# Side-chain substitutions in a nanobody against a helix-turn-helix protein

The target, a helix-turn-helix protein: MDYDKPLTKKQCELFAFMLKQKRIVNKVTLKELGSKLGYSIATISNWENLKSAPDLYNVEDVATYFNLPLNVFIGEG

The starting nanobody: EVQLLESGGGEVQPGGSLRLSCAASGFSISNYWMSWYRQAPGKQREWVSTIQTGGTLLYAESVKGRFTISRDNAKNTLYLQMSSLRAEDTAVYYCAALLDTSGSDSDDSDGDEIYWGQGTLVTVKP

Here is the predicted structure of the unmutated complex.
Amino acid sequence: MDYDKPLTKKQCELFAFMLKQKRIVNKVTLKELGSKLGYSIATISNWENLKSAPDLYNVEDVATYFNLPLNVFIGEG
Amino acid sequence: EVQLLESGGGEVQPGGSLRLSCAASGFSISNYWMSWYRQAPGKQREWVSTIQTGGTLLYAESVKGRFTISRDNAKNTLYLQMSSLRAEDTAVYYCAALLDTSGSDSDDSDGDEIYWGQGTLVTVKP
């Protein structure tokens, strides 16, 4: 995986949906997730609302939090 | 009150097709990310497909190219057209609605609600 390459629009869209879906299904607030991962509420909200793009390190942090493979959040390349 | 009512499930041969419907009441589906999930016996519920408010279509890799999600906002109904069905597609299929907050600057958890239907069973014969 090339960590210097920006995520595609499709990857960002999938990440936004999967992040929100997993957070809500697991009853995790933006505040709780941000506190655990070291991100502000606004940072996570902007990812979910497609106002900003995560980098691959951000995606890994989220995937690790939920104990899921990276490809759940951005698909298989 | 919010209700999601799935229909269209049944038994089908491998390679066959089914169309699932999810009739929504109590809200307009045009304001929600509308999704299909499924749960096979003994497994966790898994995401299948989503149509976002702006029309973006998202699919799990396992169904890409075989399933098509769509909606009819005038009928307030979500659809899943399934083709090339396989035994591993056997599951209870659930409709779900997640409020789309992308058009607002709200960061609070009050928009973090997901509504579920009761499910419709799809069985693909071995």
């Amino acid at each position: 995986m090339d960590y210097d390459k920006p995520l595609t629009k499709k990857q960002c869209e999938l990440f936004a949906f999967m992040l929100k879906q997993k957070r809500i299904v697991n009853k995790v607030t933006l505040k709780e997730l941000g506190s655990k991962l070291g991100y502000s509420i606004a940072t996570i909200s902007n990812w979910e609302n497609l106002k900003s793009a995560p980098d691959l390190y951000n995606v890994e942090d989220v995937a690790t939090y939920f104990n899921l493979p990276l490809n759940v959040f951005i698909g298989e390349g | 009150e919010v209700q999601l009512l799935e229909s269209g499930g049944g038994e089908v041969q491998p390679g066959g097709s089914l169309r699932l419907s999810c009739a929504a009441s109590g809200f307009s589906i045009s304001n929600y990310w509308m999704s299909w999930y499924r749960q096979a016996p003994g497994k966790q519920r898994e995401w299948v497909s989503t149509i976002q408010t702006g029309g973006t279509l998202l699919y799990a890799e396992s169904v890409k190219g075989r399933f098509t999600i769509s909606r009819d906002n005038a009928k307030n109904t979500l659809y899943l057209q399934m083709s090339s069905l396989r035994a591993e597609d056997t599951a209870v299929y659930y409709c779900a609605a997640l409020l789309d907050t992308s058009g607002s600057d709200s960061d609070d958890s009050d928009g973090d609600e997901i509504y579920w239907g009761q499910g419709t069973l799809v069985t693909v014969k071995p």

The site centers on a helical stretch of the target, where hydrophobic Leu14, Phe17, Met18 and Ile24 lie among Lys20, Gln21 and Arg23. Nanobody residues Trp33, Trp47, Thr50 and Leu58 gather around target Phe17, while framework Tyr37 hydrogen-bonds to target Gln21. Numbering is sequential along each chain and follows no antibody scheme.

All structures and outcomes here are computed predictions, plausible but untested by experiment. Each variant is compared with the baseline, the best design up to that point.

## 1. D112K

The predicted effect of D112K, in CDR3, is negative. Asp112 forms a salt bridge with target Arg23 and rests against target Ile24. The lysine variant cannot be placed reliably, but a positive charge facing arginine probably turns attraction into repulsion. Asp112 stays.

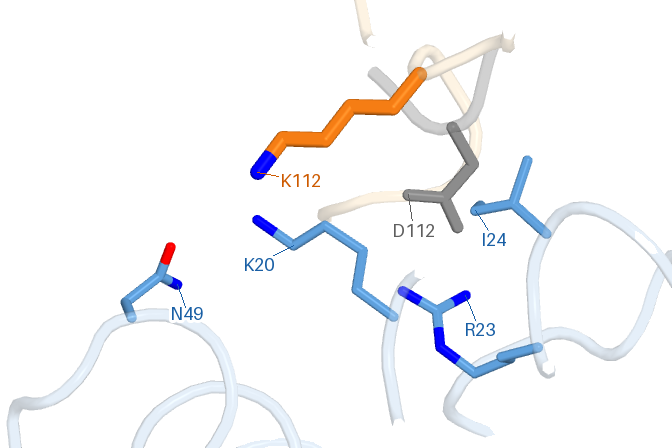
D112K near target Lys20, Arg23, Ile24 and Asn49, with the old side chain gray, the new one orange and target residues blue. Here and below, any dashes link polar atoms that lie close in one sampled model; the discussion ignores those that don't recur across predictions.

## 2. D107Y

D107Y, also in CDR3, is predicted to be helpful. Aspartate only grazes target Ile41, whereas tyrosine lies against target Ile41, Ala42 and Ser45, an uncharged patch that plausibly suits a ring better than a carboxylate. Hydrogen bonds also appear from Thr56 to target Glu13 and from the Ser102 backbone to target Lys51. This variant becomes the baseline.

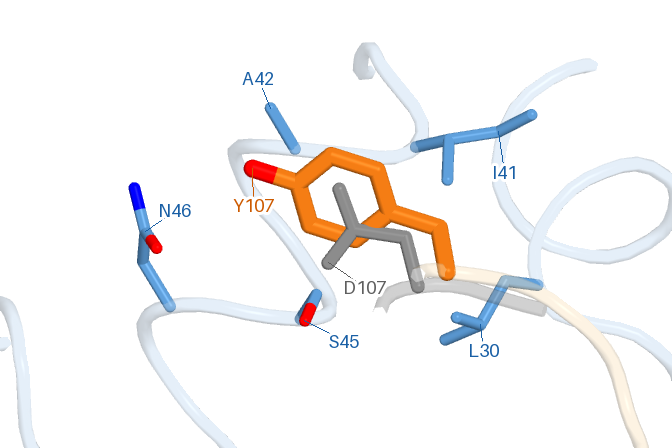
D107Y with target Leu30, Ile41, Ala42, Ser45 and Asn46.

## 3. L99V

With L99V in CDR3, predicted binding is much weaker. Leu99 hydrogen-bonds to target Lys20 through its backbone, and the variant has no dependable modelled position. Valine branches close to the main chain and may distort the loop that presents this bond. Leucine is retained.

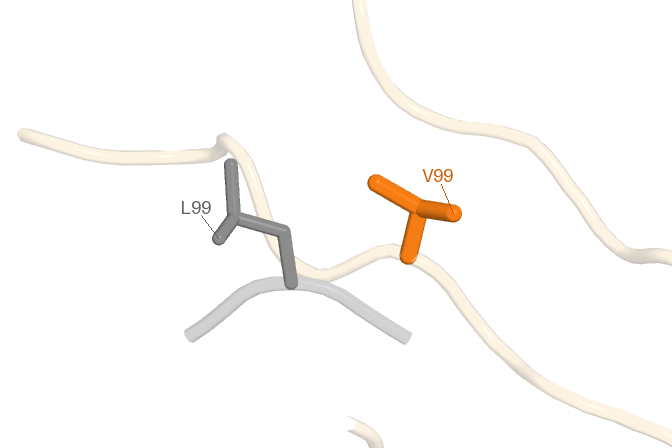
L99V, with no target residue near enough to draw.

## 4. L98I

The neighboring substitution L98I has a positive predicted effect and is carried forward. Leucine touches target Lys20 and Ile24, while isoleucine leans on target Gln21. Nanobody Tyr37 and Trp116 now reach target Val25, and the Ser106 backbone bonds to target Ser45, although contacts with target Glu13, Leu14 and Ala16 are lost. The altered branching seems to favor the Val25 end of the site.

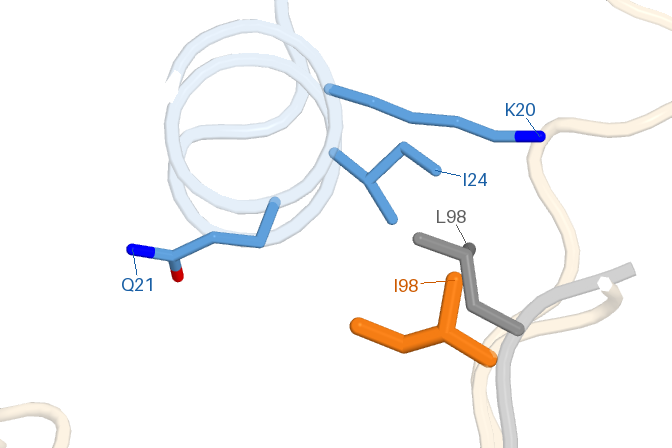
L98I beside target Lys20, Gln21 and Ile24.

## 5. T101Y

T101Y, in CDR3, is predicted to be very harmful. The threonine hydrogen-bonds to target Lys20 and Asn49, and with tyrosine the binding arrangement becomes uncertain. Tyrosine holds its hydroxyl much farther from the backbone, probably too far to make the same bonds. The baseline is unchanged.

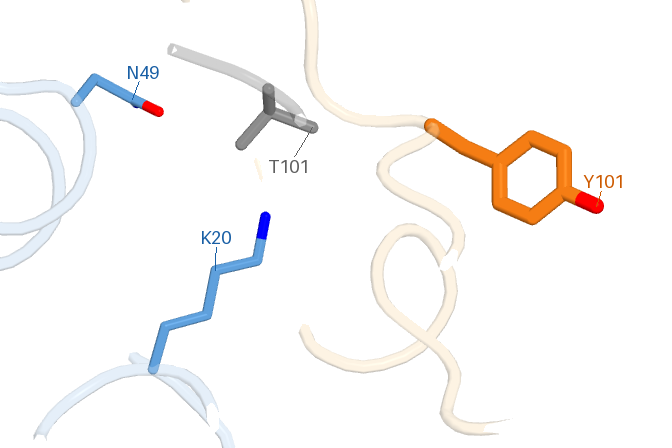
T101Y laid onto the earlier design's pose, with target Lys20 and Asn49.

## 6. T56S

Predicted binding is stronger with T56S in CDR2. Thr56 has no consistent contact in the baseline, but serine hydrogen-bonds to target Glu13, perhaps because its hydroxyl turns more freely without the adjacent methyl. The Leu57 backbone bonds to target Lys10, and contacts with target Ala16 and Leu14 return as those gained at Val25 and Ser45 in variant 4 disappear. Ser56 is kept.

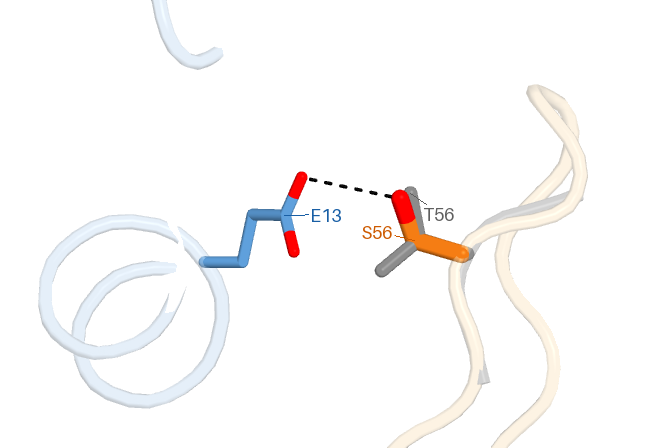
T56S and target Glu13, with the old binder laid onto the new pose.

## 7. S102G

S102G, in CDR3, has a strongly negative predicted effect and is discarded. Ser102 sits against target Asn49 and makes backbone hydrogen bonds to it and to target Lys51. Glycine holds none of these contacts, and Thr101 loses its bond to target Lys20. Added flexibility is a likely cause, since backbone bonds depend on a loop holding its shape.

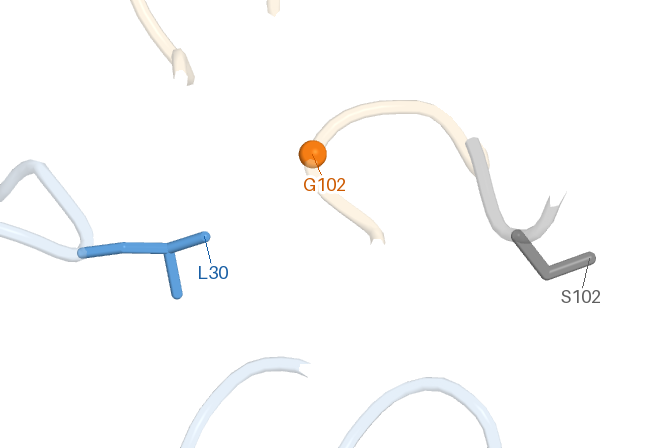
S102G and target Leu30, with the old binder laid onto the new pose.

## 8. T53S

T53S, in CDR2, is predicted to be harmless, leaving modelled binding about the same. Neither residue engages the target consistently, so the methyl group appears to matter little. The baseline keeps Thr53.

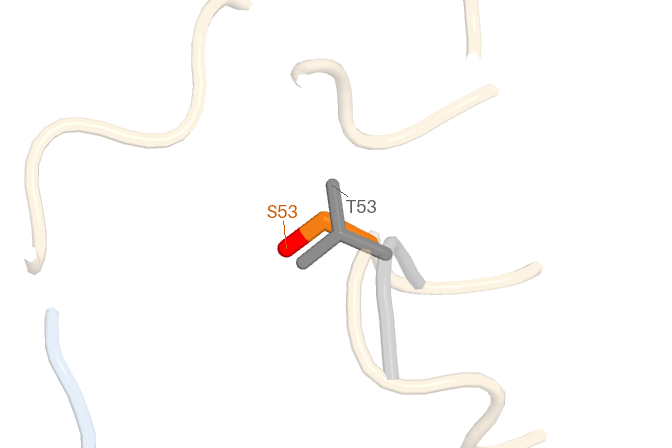
T53S, with no target residue within drawing range.

## 9. L57D+T101L

Together, L57D in CDR2 and T101L in CDR3 are predicted to be helpful. Asp57 only brushes target Lys10, losing the backbone bond that leucine made, and Leu101 gives up the bonds to target Lys20 and Asn49. Nanobody Ser56 gains contact with target Lys10 and a backbone bond to target Glu13, and Ile98 meets target Phe17, while nanobody Tyr37, Leu58 and Leu99 lose contacts. This mixed exchange neither explains the gain nor assigns it to one substitution. Both enter the baseline.

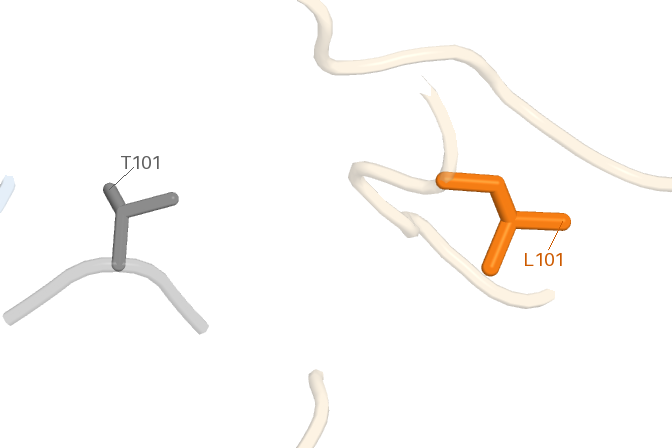
T101L with the old binder laid onto the new pose and no target residue close enough to show.

## 10. D57L

Reverting position 57 alone, with D57L, makes predicted binding much weaker. The nanobody shifts, and leucine finds no lasting contact. Ser56 loses its recent gains and Trp33 leaves target Ala16, although Leu58 regains target Phe17. Asp57 therefore matters, at least alongside Leu101, possibly through attraction to the positive charge of target Lys10. It remains in place.

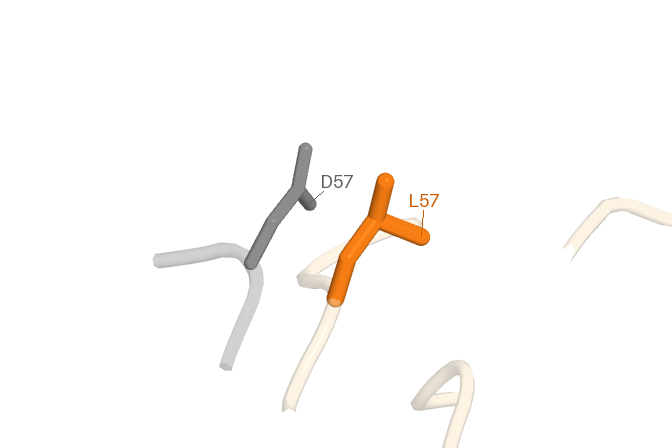
D57L, with no target residue near enough to appear.

## 11. D110E

The predicted effect of D110E, in CDR3, is negative. Asp110 forms a salt bridge with target Arg23, whereas glutamate lies against target Thr29 instead. Ile98 also loses target Phe17. The charge is conserved, but the extra methylene apparently carries it away from its partner. Aspartate is retained.

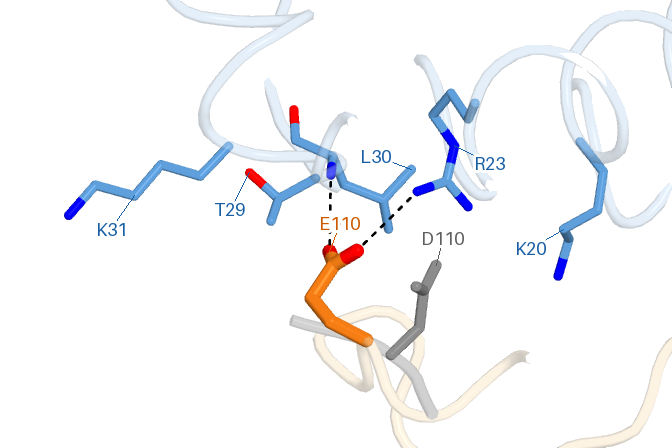
D110E among target Lys20, Arg23, Thr29, Leu30 and Lys31.

## 12. Q52L+L101T

Q52L in CDR2, combined with the reversion L101T, gives stronger predicted binding. Gln52 has no stable contact, while leucine settles against target Glu13. Thr101 recovers its hydrogen bonds to target Lys20 and Asn49, and the Leu99 backbone again bonds to that lysine. Asp57 now makes a salt bridge and a backbone bond with target Lys10, though nanobody Ser56 gives up some contacts. Added packing and restored polar bonds may both contribute, and the pair is carried forward.

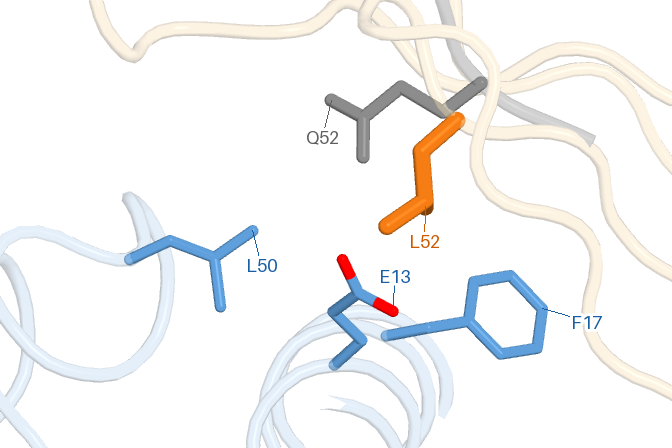
Q52L with target Glu13, Phe17 and Leu50.

## 13. S35L+I114W

S35L in CDR1 with I114W in CDR3 is predicted to be very harmful. Leu35 presses on target Phe17, which serine scarcely reaches. Trp114 keeps isoleucine's contact with target Ile24 and spreads onto Gln21 and Val25, while Ile98 loses target Gln21. The broader contacts do not account for the result, although either larger side chain might crowd its neighbors. Neither is adopted.

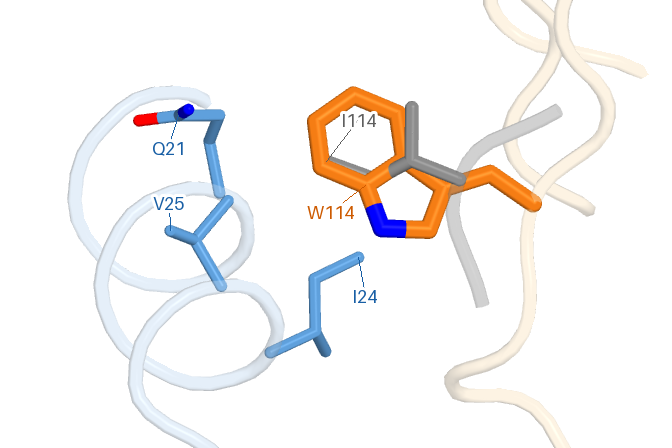
I114W beside target Gln21, Ile24 and Val25.

## 14. D112W

Predicted binding is much weaker with D112W. Tryptophan still touches target Ile24 but cannot form the salt bridge to target Arg23. The hydrogen bonds made by nanobody Leu99 and Thr101 also vanish, suggesting that its bulk disturbs CDR3. As with D112K, removing the negative charge appears costly, and Asp112 stays.

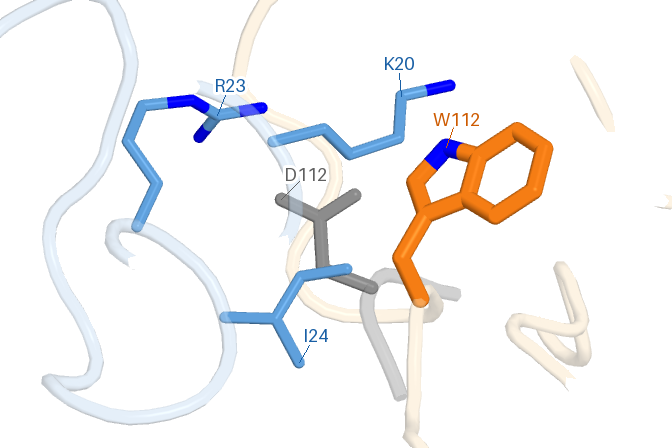
D112W with target Lys20, Arg23 and Ile24.

## 15. I98Q+S106K

The CDR3 pair I98Q+S106K has a negative predicted effect and is dropped. Gln98 touches target Ile24 in place of Lys20 and Gln21, and neither serine nor lysine at 106 holds a contact. Trp33 loses target Lys20, Tyr107 loses target Ser45, and the Ser102 backbone loses its bond to target Asn49. Either polarity at 98 or positive charge at 106 could be responsible.

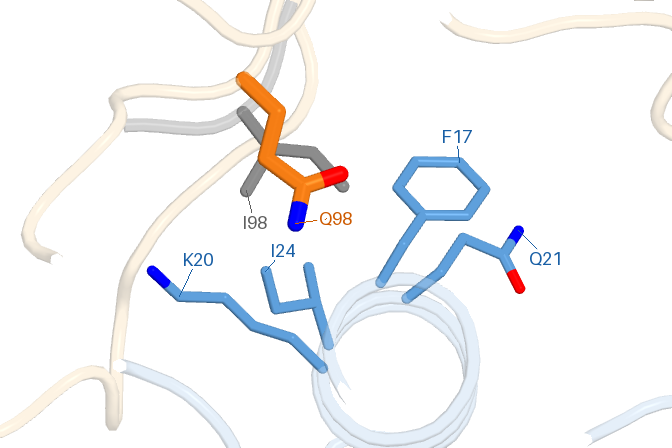
I98Q among target Phe17, Lys20, Gln21 and Ile24.

## 16. T101H+S102Y

T101H+S102Y is predicted to be harmful. His101 lacks threonine's bonds to target Lys20 and Asn49. Tyr102 still lies against target Asn49 but loses the backbone bonds to it and to target Lys51. Ile98 gains contact with target Phe17, which seems too little to offset the lost polar network. The baseline stands.

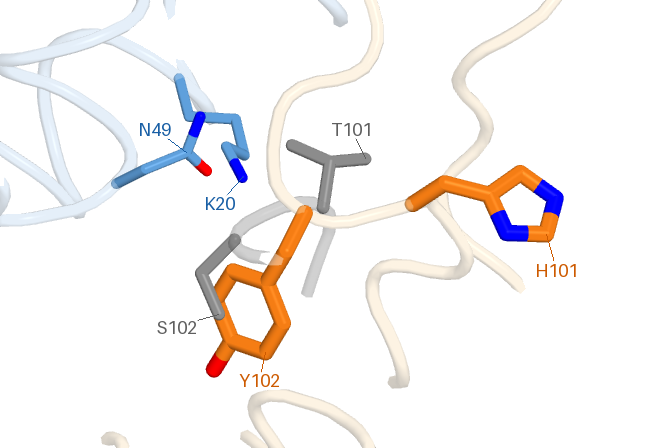
T101H+S102Y with target Lys20 and Asn49.

## What the target asks of a binder

The best design is variant 12, which carries Q52L+T56S+L57D+L98I+D107Y. Its interface is modelled with confidence, and its predicted binding is much stronger than that of the start.

Its sequence: EVQLLESGGGEVQPGGSLRLSCAASGFSISNYWMSWYRQAPGKQREWVSTILTGGSDLYAESVKGRFTISRDNAKNTLYLQMSSLRAEDTAVYYCAAILDTSGSDSYDSDGDEIYWGQGTLVTVKP

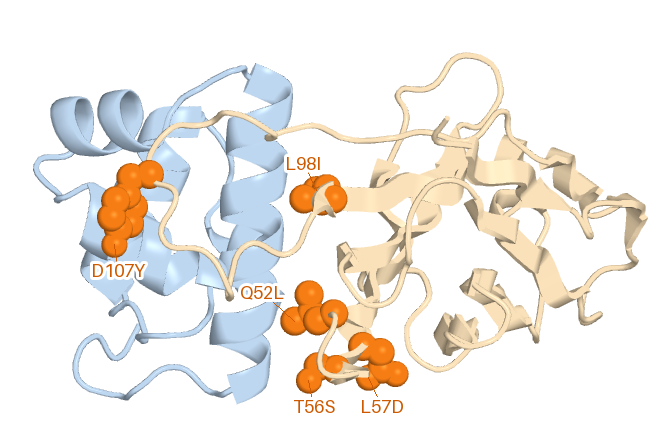
The final complex, with the target pale blue, the nanobody pale orange and side chains that differ from the start as orange spheres.

The predictions favor a hydrophobic center, with nanobody Trp33, Trp47, Thr50 and Leu58 covering target Leu14, Phe17 and Met18. Beside it, Tyr37 bonds to target Gln21 and isoleucine suits position 98. An aromatic ring at 107 extends the interface over target Ile41, Ala42 and Ser45.

Around this center they favor short polar side chains: aspartate at 57 for target Lys10, aspartates at 110 and 112 near target Arg23, and serine at 56 for target Glu13. Leu99, Thr101 and Ser102 supply the hydrogen bonds to target Lys20, Asn49 and Lys51. Leucine at 52 is supported only together with Thr101.

The predictions argue against removing the charge at 112, lengthening the acid at 110, and placing valine at 99, glycine at 102 or an aromatic ring at 101. They also disfavor enlarging 35 and 114 together, or pairing glutamine at 98 with lysine at 106.